# Substitutions at a minibinder's interface with an N-acetyltransferase

The target was an N-acetyltransferase from Actinomycetes.

Target sequence: MEPSSRASGVRLLHDDDRDRYVALDGDEVVGVLYYGDEPSEEPTVRDLRSTVVAPERNGEGIGSTLVRFALDDVRRRGLMARPTCWFVRGWIQRHRVYADLLAEPSRERTQADPDDERNETL

Starting minibinder: NEEEELEELDKLFKKAIKFLKKLKKKKLSKDKVQKIMLKYFRKKLPKDLFSETEMKFAMKYMSSSSSFINFMIGIFKELLEN

Every structure and every effect on binding described here was computed rather than measured.

## Helices 3 and 4 around target W86

In the modelled complex, the L49I+E54K+L79V mutant had lower affinity than the starting design. In the starting binder, loop residue L49 lay against target R89, E54 in helix 3 against target W86, and L79 in helix 4 against target F87, G90 and W91. The mutant could not be placed reliably, so its contacts were unknown. Reversing a charge and reshaping two leucines may each have cost something.

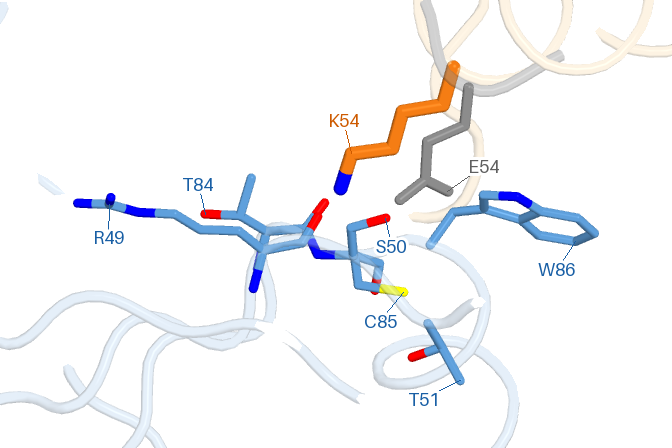
E54K laid onto the earlier pose near target T84, C85 and W86, with the old side chain gray, the new one orange and target residues blue. The close-ups each come from a single predicted structure, whose polar contacts are dashed; the discussion ignores those that don't recur across predictions.

Judged against the starting design, still the current lead, E54L+I75V+L80I diminished predicted binding. Binder E54 and I75 had both rested on target W86, while the backbone of L80 had hydrogen-bonded to target R94. No dependable pose emerged to show which substitution mattered.

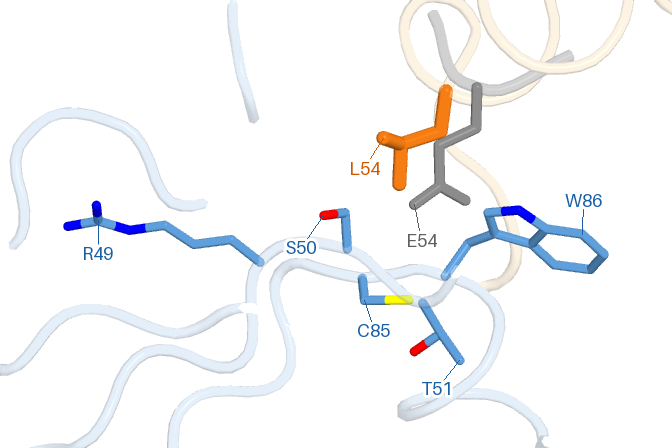
E54L near target R49, S50, T51, C85 and W86.

The F57H+F71N+I75N mutant boosted predicted affinity and became the current lead. Neither F57 in helix 3 nor F71 in helix 4 had made steady contact, and their replacements only grazed target R118 and N58, respectively. Binder N75 kept the contact with target W86 and added F87, while binder L79 also reached W86. Polar side chains may have suited this face better than bulky hydrophobic ones, though no substitution could be credited alone.

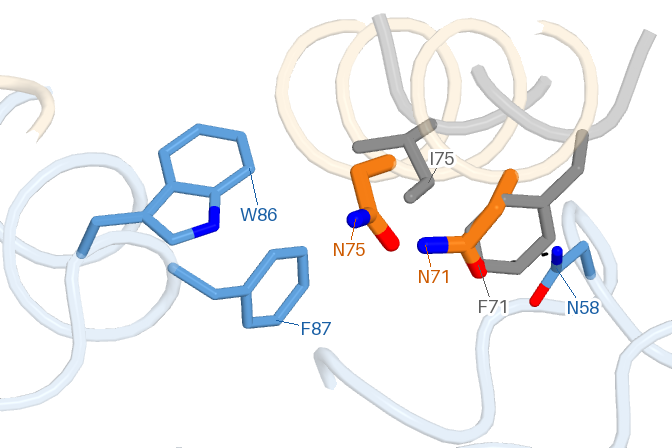
I75N and F71N with target N58, W86 and F87.

Introducing E2Y+E54N brought a decline in predicted binding. In helix 1, E2 had lacked a steady partner, whereas Y2 lay against target R96 and hydrogen-bonded to the backbone of R94 and R96. Binder N54 traded contact with target W86 for a hydrogen bond to the T84 backbone. These mostly added contacts did not explain the decline.

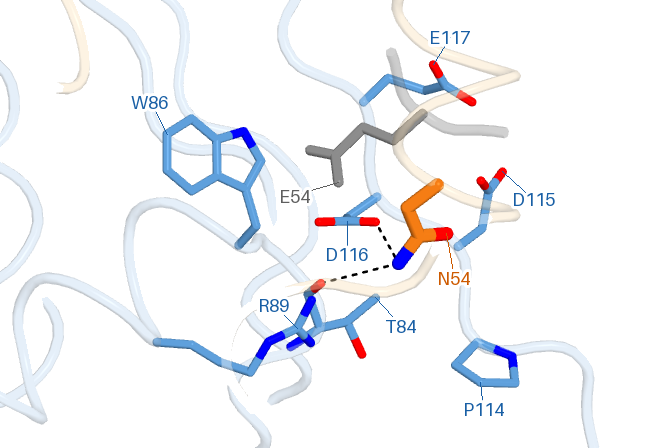
E54N among target T84, W86, R89 and E117.

## Helix 4 and target G61 to S64

The predicted consequence of D48S+E78K+E81L was greatly weakened binding. Loop residue D48 and helix 4 residue E81 had only brushed the target, but binder E78 had hydrogen-bonded to the backbone of target I62, G63 and S64, and to the S64 side chain. Backbone NH groups at the start of a helix welcome a negative charge, so lysine was a likely mismatch, although the mutant's placement was too uncertain to confirm this.

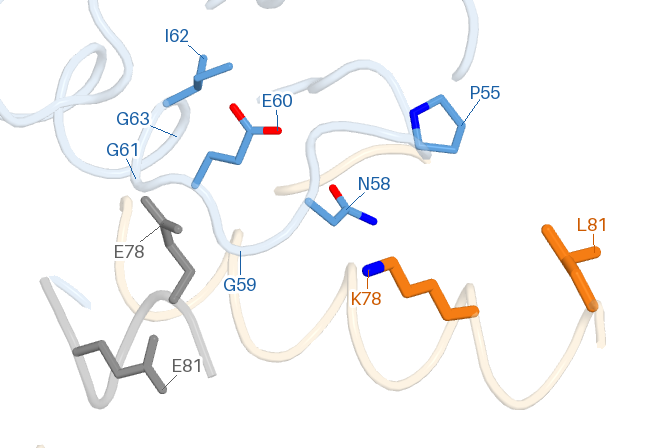
E78K and E81L laid onto the earlier pose beside target G59, G61, I62 and G63.

The modelled interaction of the N70D+E78D mutant gained greatly in strength over the current lead, and both helix 4 substitutions were carried forward. D70, like the asparagine before it, only skimmed target N58. D78 kept the hydrogen bonds to target G63 and S64 but lost the one to I62, and binder E2 came to rest on target R96. The shorter carboxylate side chain may have seated the binder better, though a contribution from D70 could not be excluded.

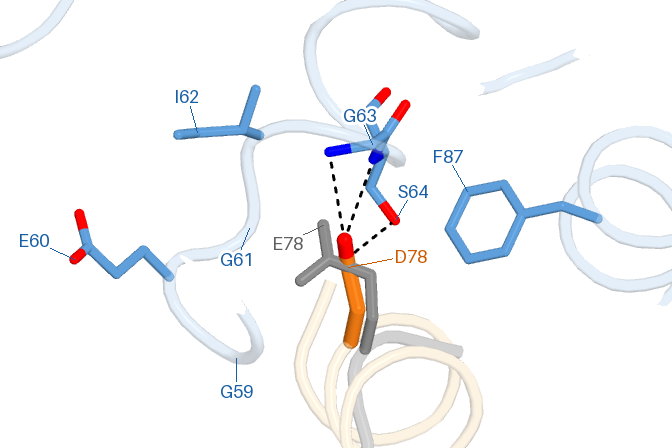
E78D with target G61, I62, G63, S64 and F87.

## Helix 1 and the connecting loops

In complex with the target, E2Y+K47G sharply reduced computed affinity. Binder Y2 kept the contact with target R96 and added a hydrogen bond to the Q93 backbone, while loop position 47 had no steady partner before or after. The binder shifted position, but the local contacts offered no clear cause for the loss.

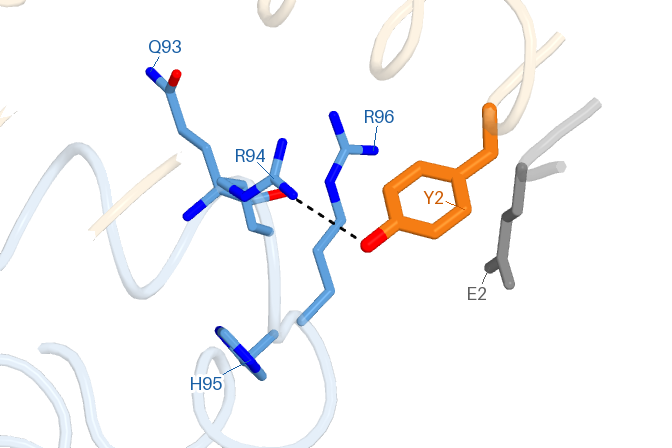
E2Y beside target Q93, R94, H95 and R96.

Compared with the current lead, K47G+Y61L conferred much poorer predicted binding. Neither binder loop position touched the target steadily in either design, so contacts left the result unexplained.

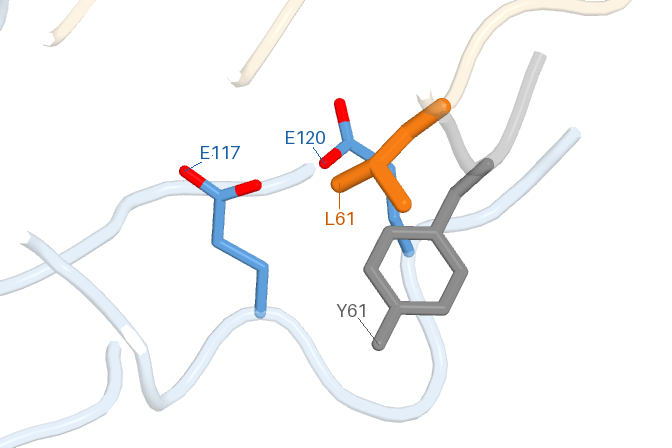
Y61L with target E117 and E120.

The L49G+Y61L mutant severely compromised predicted affinity. Binder L49 had nestled against target W86 and R89, with a backbone hydrogen bond to R89, while Y61 had no lasting contact. The mutant found no reliable pose. Glycine removed a hydrophobic side chain and may have loosened the loop, but Y61L had also appeared in the preceding loss.

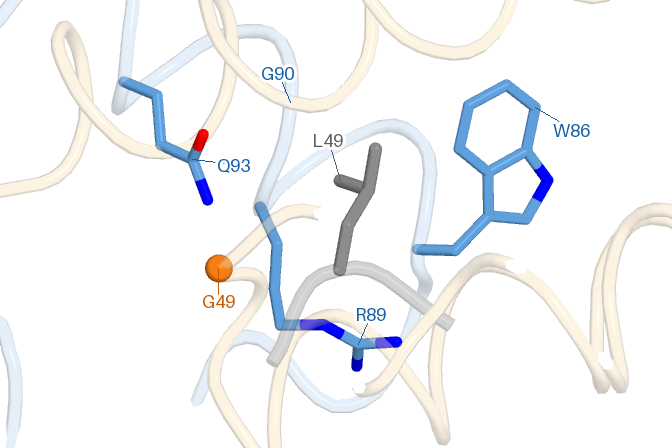
L49G laid onto the earlier pose near target W86, R89, G90 and Q93.

## Along helix 4

With F76H+E81V came a steep decline in predicted binding. Binder F76 had leaned on target W86, and E81 had lightly touched target G59. The mutant's binding position was unresolved. Histidine, smaller and more polar than phenylalanine, was plausibly a poorer partner for the tryptophan, and valine tends to destabilize helices.

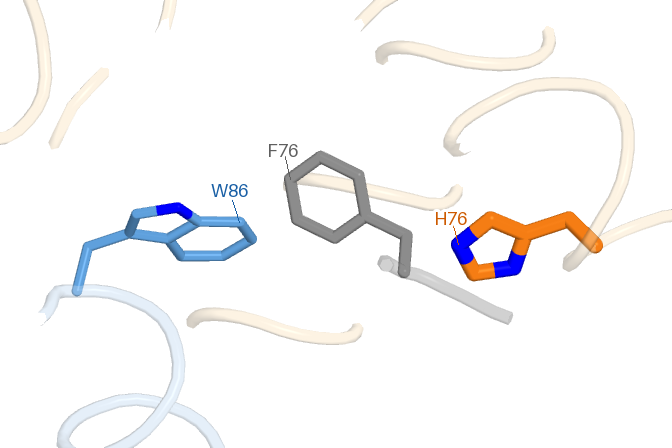
F76H laid onto the earlier pose next to target W86.

The computed result of S65I+M72Q was much weaker binding. Binder position 65 still made no steady contact, while Q72 replaced methionine's nonpolar contact with target W86 by a hydrogen bond. The binder moved, gaining contacts with target R49 and V52 but losing helix 1 contacts with R94 and R96. The hydrogen bond may have been a poor exchange for hydrophobic cover over the ring.

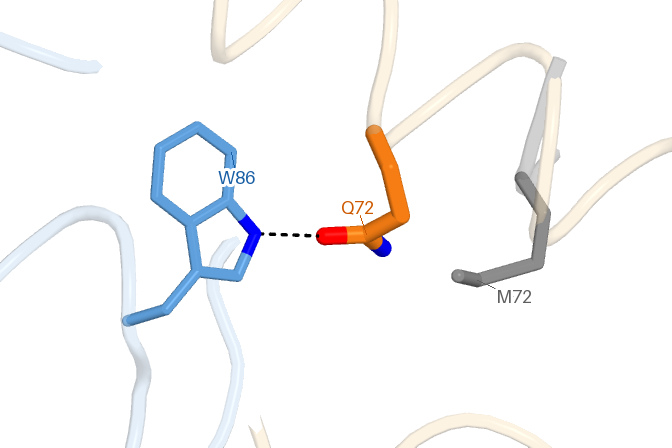
M72Q at target W86, with the old binder laid onto the new pose.

The predicted interaction of L49P+L80I lost much of the current lead's strength. In the binder's loop, P49 still touched target W86 but gave up both the side-chain contact and the backbone hydrogen bond with R89. I80 retained its backbone bond to target R94. The pose changed, and a salt bridge from binder E5 to target R96 disappeared. Proline's constrained backbone may have reshaped the loop.

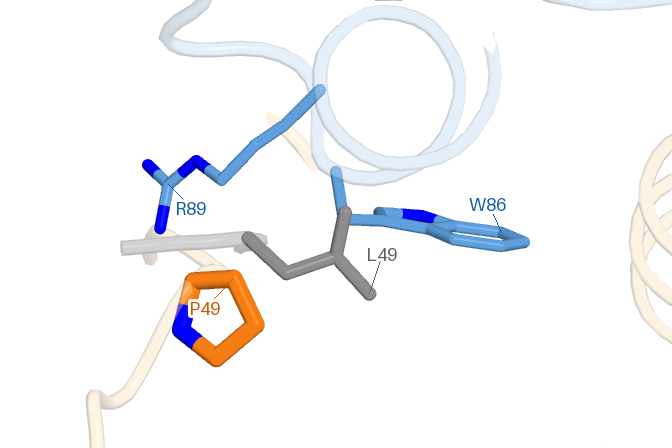
L49P near target W86 and R89, with the old binder laid onto the new pose.

For the modelled complex, E52H+L79M+L80F was a strongly affinity-reducing change. Position 52 in helix 3 remained without a steady partner, and F80 preserved the backbone bond to target R94. M79 still met target W86, F87 and G90 but no longer W91, suggesting that branched leucine filled this patch better than flexible methionine.

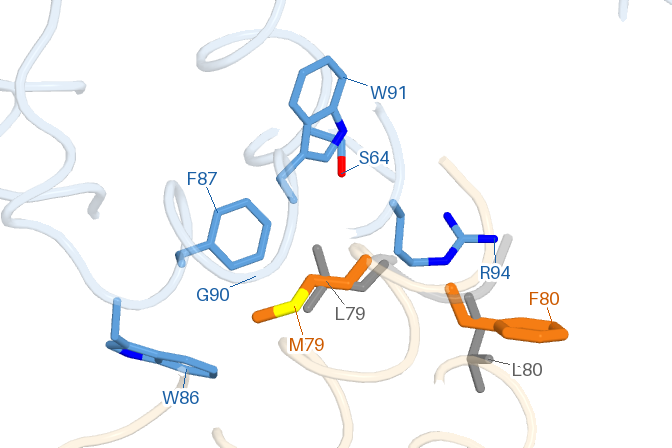
L79M and L80F with target W86, F87, G90, W91 and R94.

Set against the current lead, G74K+L80Y greatly diminished expected binding. Binder G74 had brushed target N58 and G59, whereas K74 lay more fully against N58. Y80 kept the backbone bond to target R94. The extra bulk may have caused the accompanying shift in pose, but these contacts did not account for the loss.

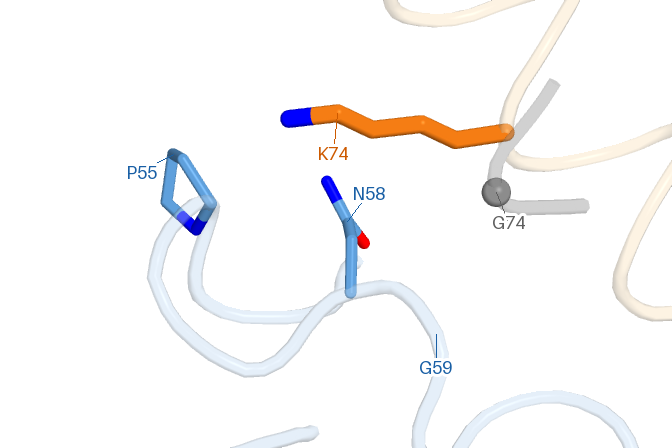
G74K near target P55, N58 and G59.

## Helix 3 and target T84 to R89

The E52Y+E54Q mutant heavily compromised computed affinity. In the current lead, E54 touched target C85 and W86, hydrogen-bonded to the W86 backbone and formed a salt bridge with R89. Neutral Q54 exchanged all of this for a contact with target T84, a plausible source of the loss. Y52, at a previously unengaged position, only grazed target D113.

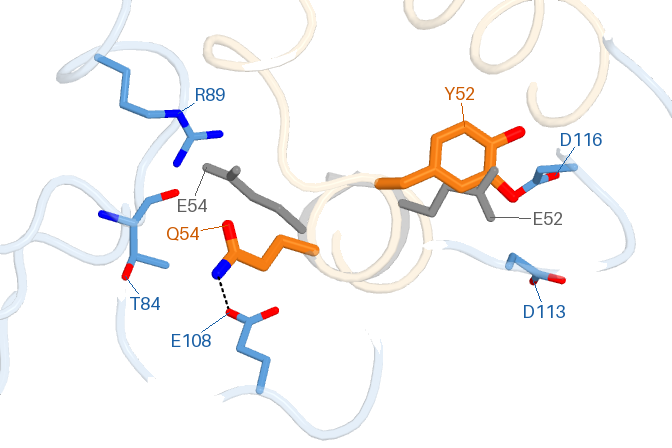
E54Q and E52Y near target T84, R89 and D113, with the old binder laid onto the new pose.

Introducing K47G+E54N gave an improvement in predicted binding, and this mutant became the current lead. Position 47 still made no steady contact. N54 also gave up the salt bridge, but it touched target T84 and W86 and hydrogen-bonded to the T84 backbone. The binder resettled, bringing H57 onto target R49 and Y61 onto target Y34 and S50. Meanwhile, L49 left target W86, and both L49 and L80 lost their backbone bonds to the target.

Each substitution had appeared earlier in losing mutants, paired with E2Y or Y61L. Those partners may have masked a benefit, or the flexible glycine and short amide may have worked only together.

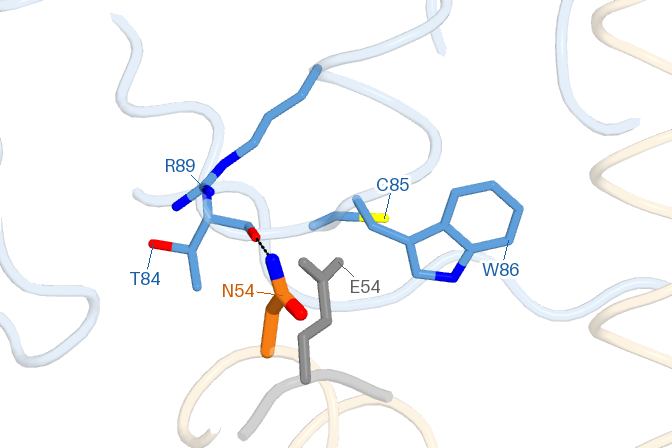
E54N with target T84, C85, W86 and R89.

## Around target W86, R89, R94 and R96

The predicted effect of E2Y+M72Q was greatly weakened binding. Y2 stayed against target R96 but could not keep the salt bridge that E2 now made. Q72 again swapped nonpolar contact with target W86 for a hydrogen bond, and binder N54 lost touch with that residue. Either the missing charge or the poorer hydrophobic cover could have been responsible.

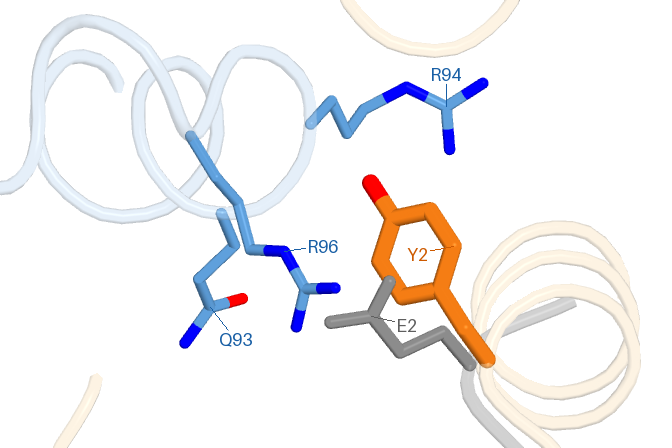
E2Y near target Q93, R94 and R96.

The modelled interaction of L9E+L49G lost substantial strength against the current lead. In helix 1, E9 turned glancing contacts with target Q93 and R94 into a salt bridge with R94. G49, however, only skimmed target R89, where leucine had rested, and binder N54 lost its close fit against target T84 and W86. The new charge pair apparently did not offset these losses.

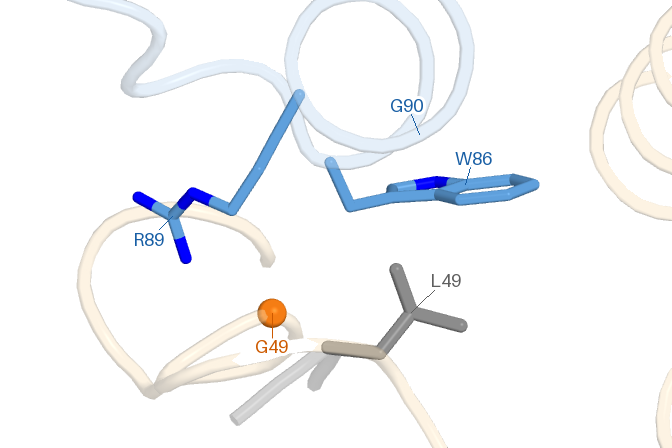
L49G with target W86, R89 and G90.

In the complex, L49E+F50Y markedly reduced predicted affinity. Despite its complementary charge, E49 made only faint contact with target R89, while its loop neighbour Y50 stayed on target W86 as phenylalanine had. The binder shifted, breaking hydrogen bonds from D48 to target R89 and from N54 to target T84. Leucine's nonpolar surface may have suited this arginine better than an opposite charge did.

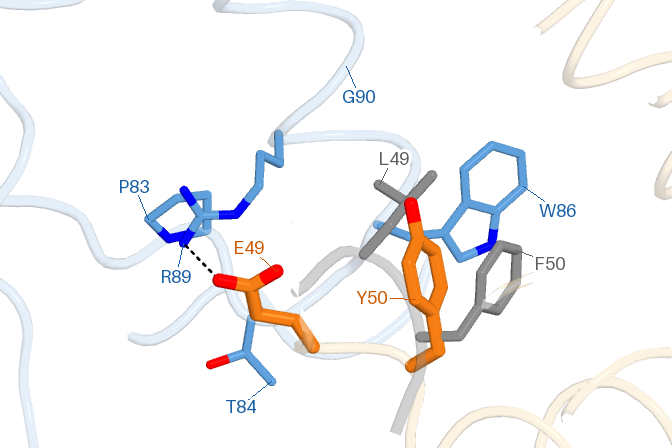
F50Y and L49E among target P83, T84, W86, R89 and G90.

## The whole interface

The best design carried K47G+E54N+F57H+N70D+F71N+I75N+E78D. Its interface was modelled with confidence, and its predicted binding was far better than that of the starting design.

Final minibinder: NEEEELEELDKLFKKAIKFLKKLKKKKLSKDKVQKIMLKYFRKKLPGDLFSETNMKHAMKYMSSSSSFIDNMIGNFKDLLEN

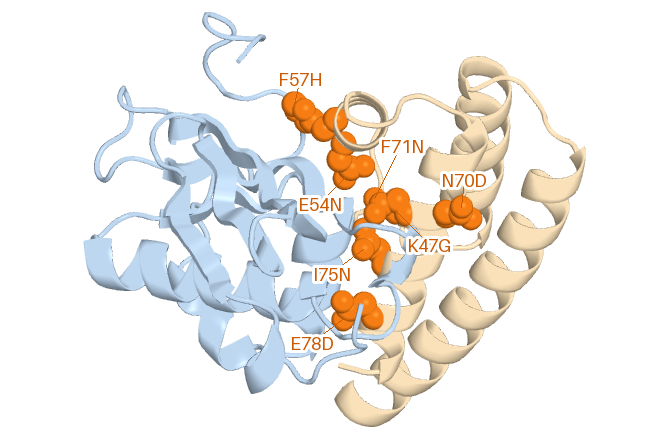
The final complex, with the target pale blue, the binder pale orange and side chains that differ from the start as orange spheres.

The predictions favored a hydrophobic centre, with binder F50, M72 and F76 around target W86, L79 against target F87, G90 and W91, and L49 along target R89. Beside it they favored short polar side chains able to reach the target's backbone: D78 at target G63 and S64, N54 at target T84, N71 at target T51 and V53, and N75 at target T51. At the edges, acidic E2 and D10 paired with target R96 and R94, while binder H57, Y61 and M62 covered the target's strand residues Y34, R49, S50 and V52.

The predictions disfavored mutants with a positive charge at binder position 78, polar residues at 72 or 76, tyrosine at 2, or replacements for Y61 or the leucines at 49, 79 and 80. Because substitutions always came in groups, these preferences remained inferences. A new hydrogen bond or salt bridge was no guarantee of better predicted binding, particularly when existing nonpolar contacts were lost along with it.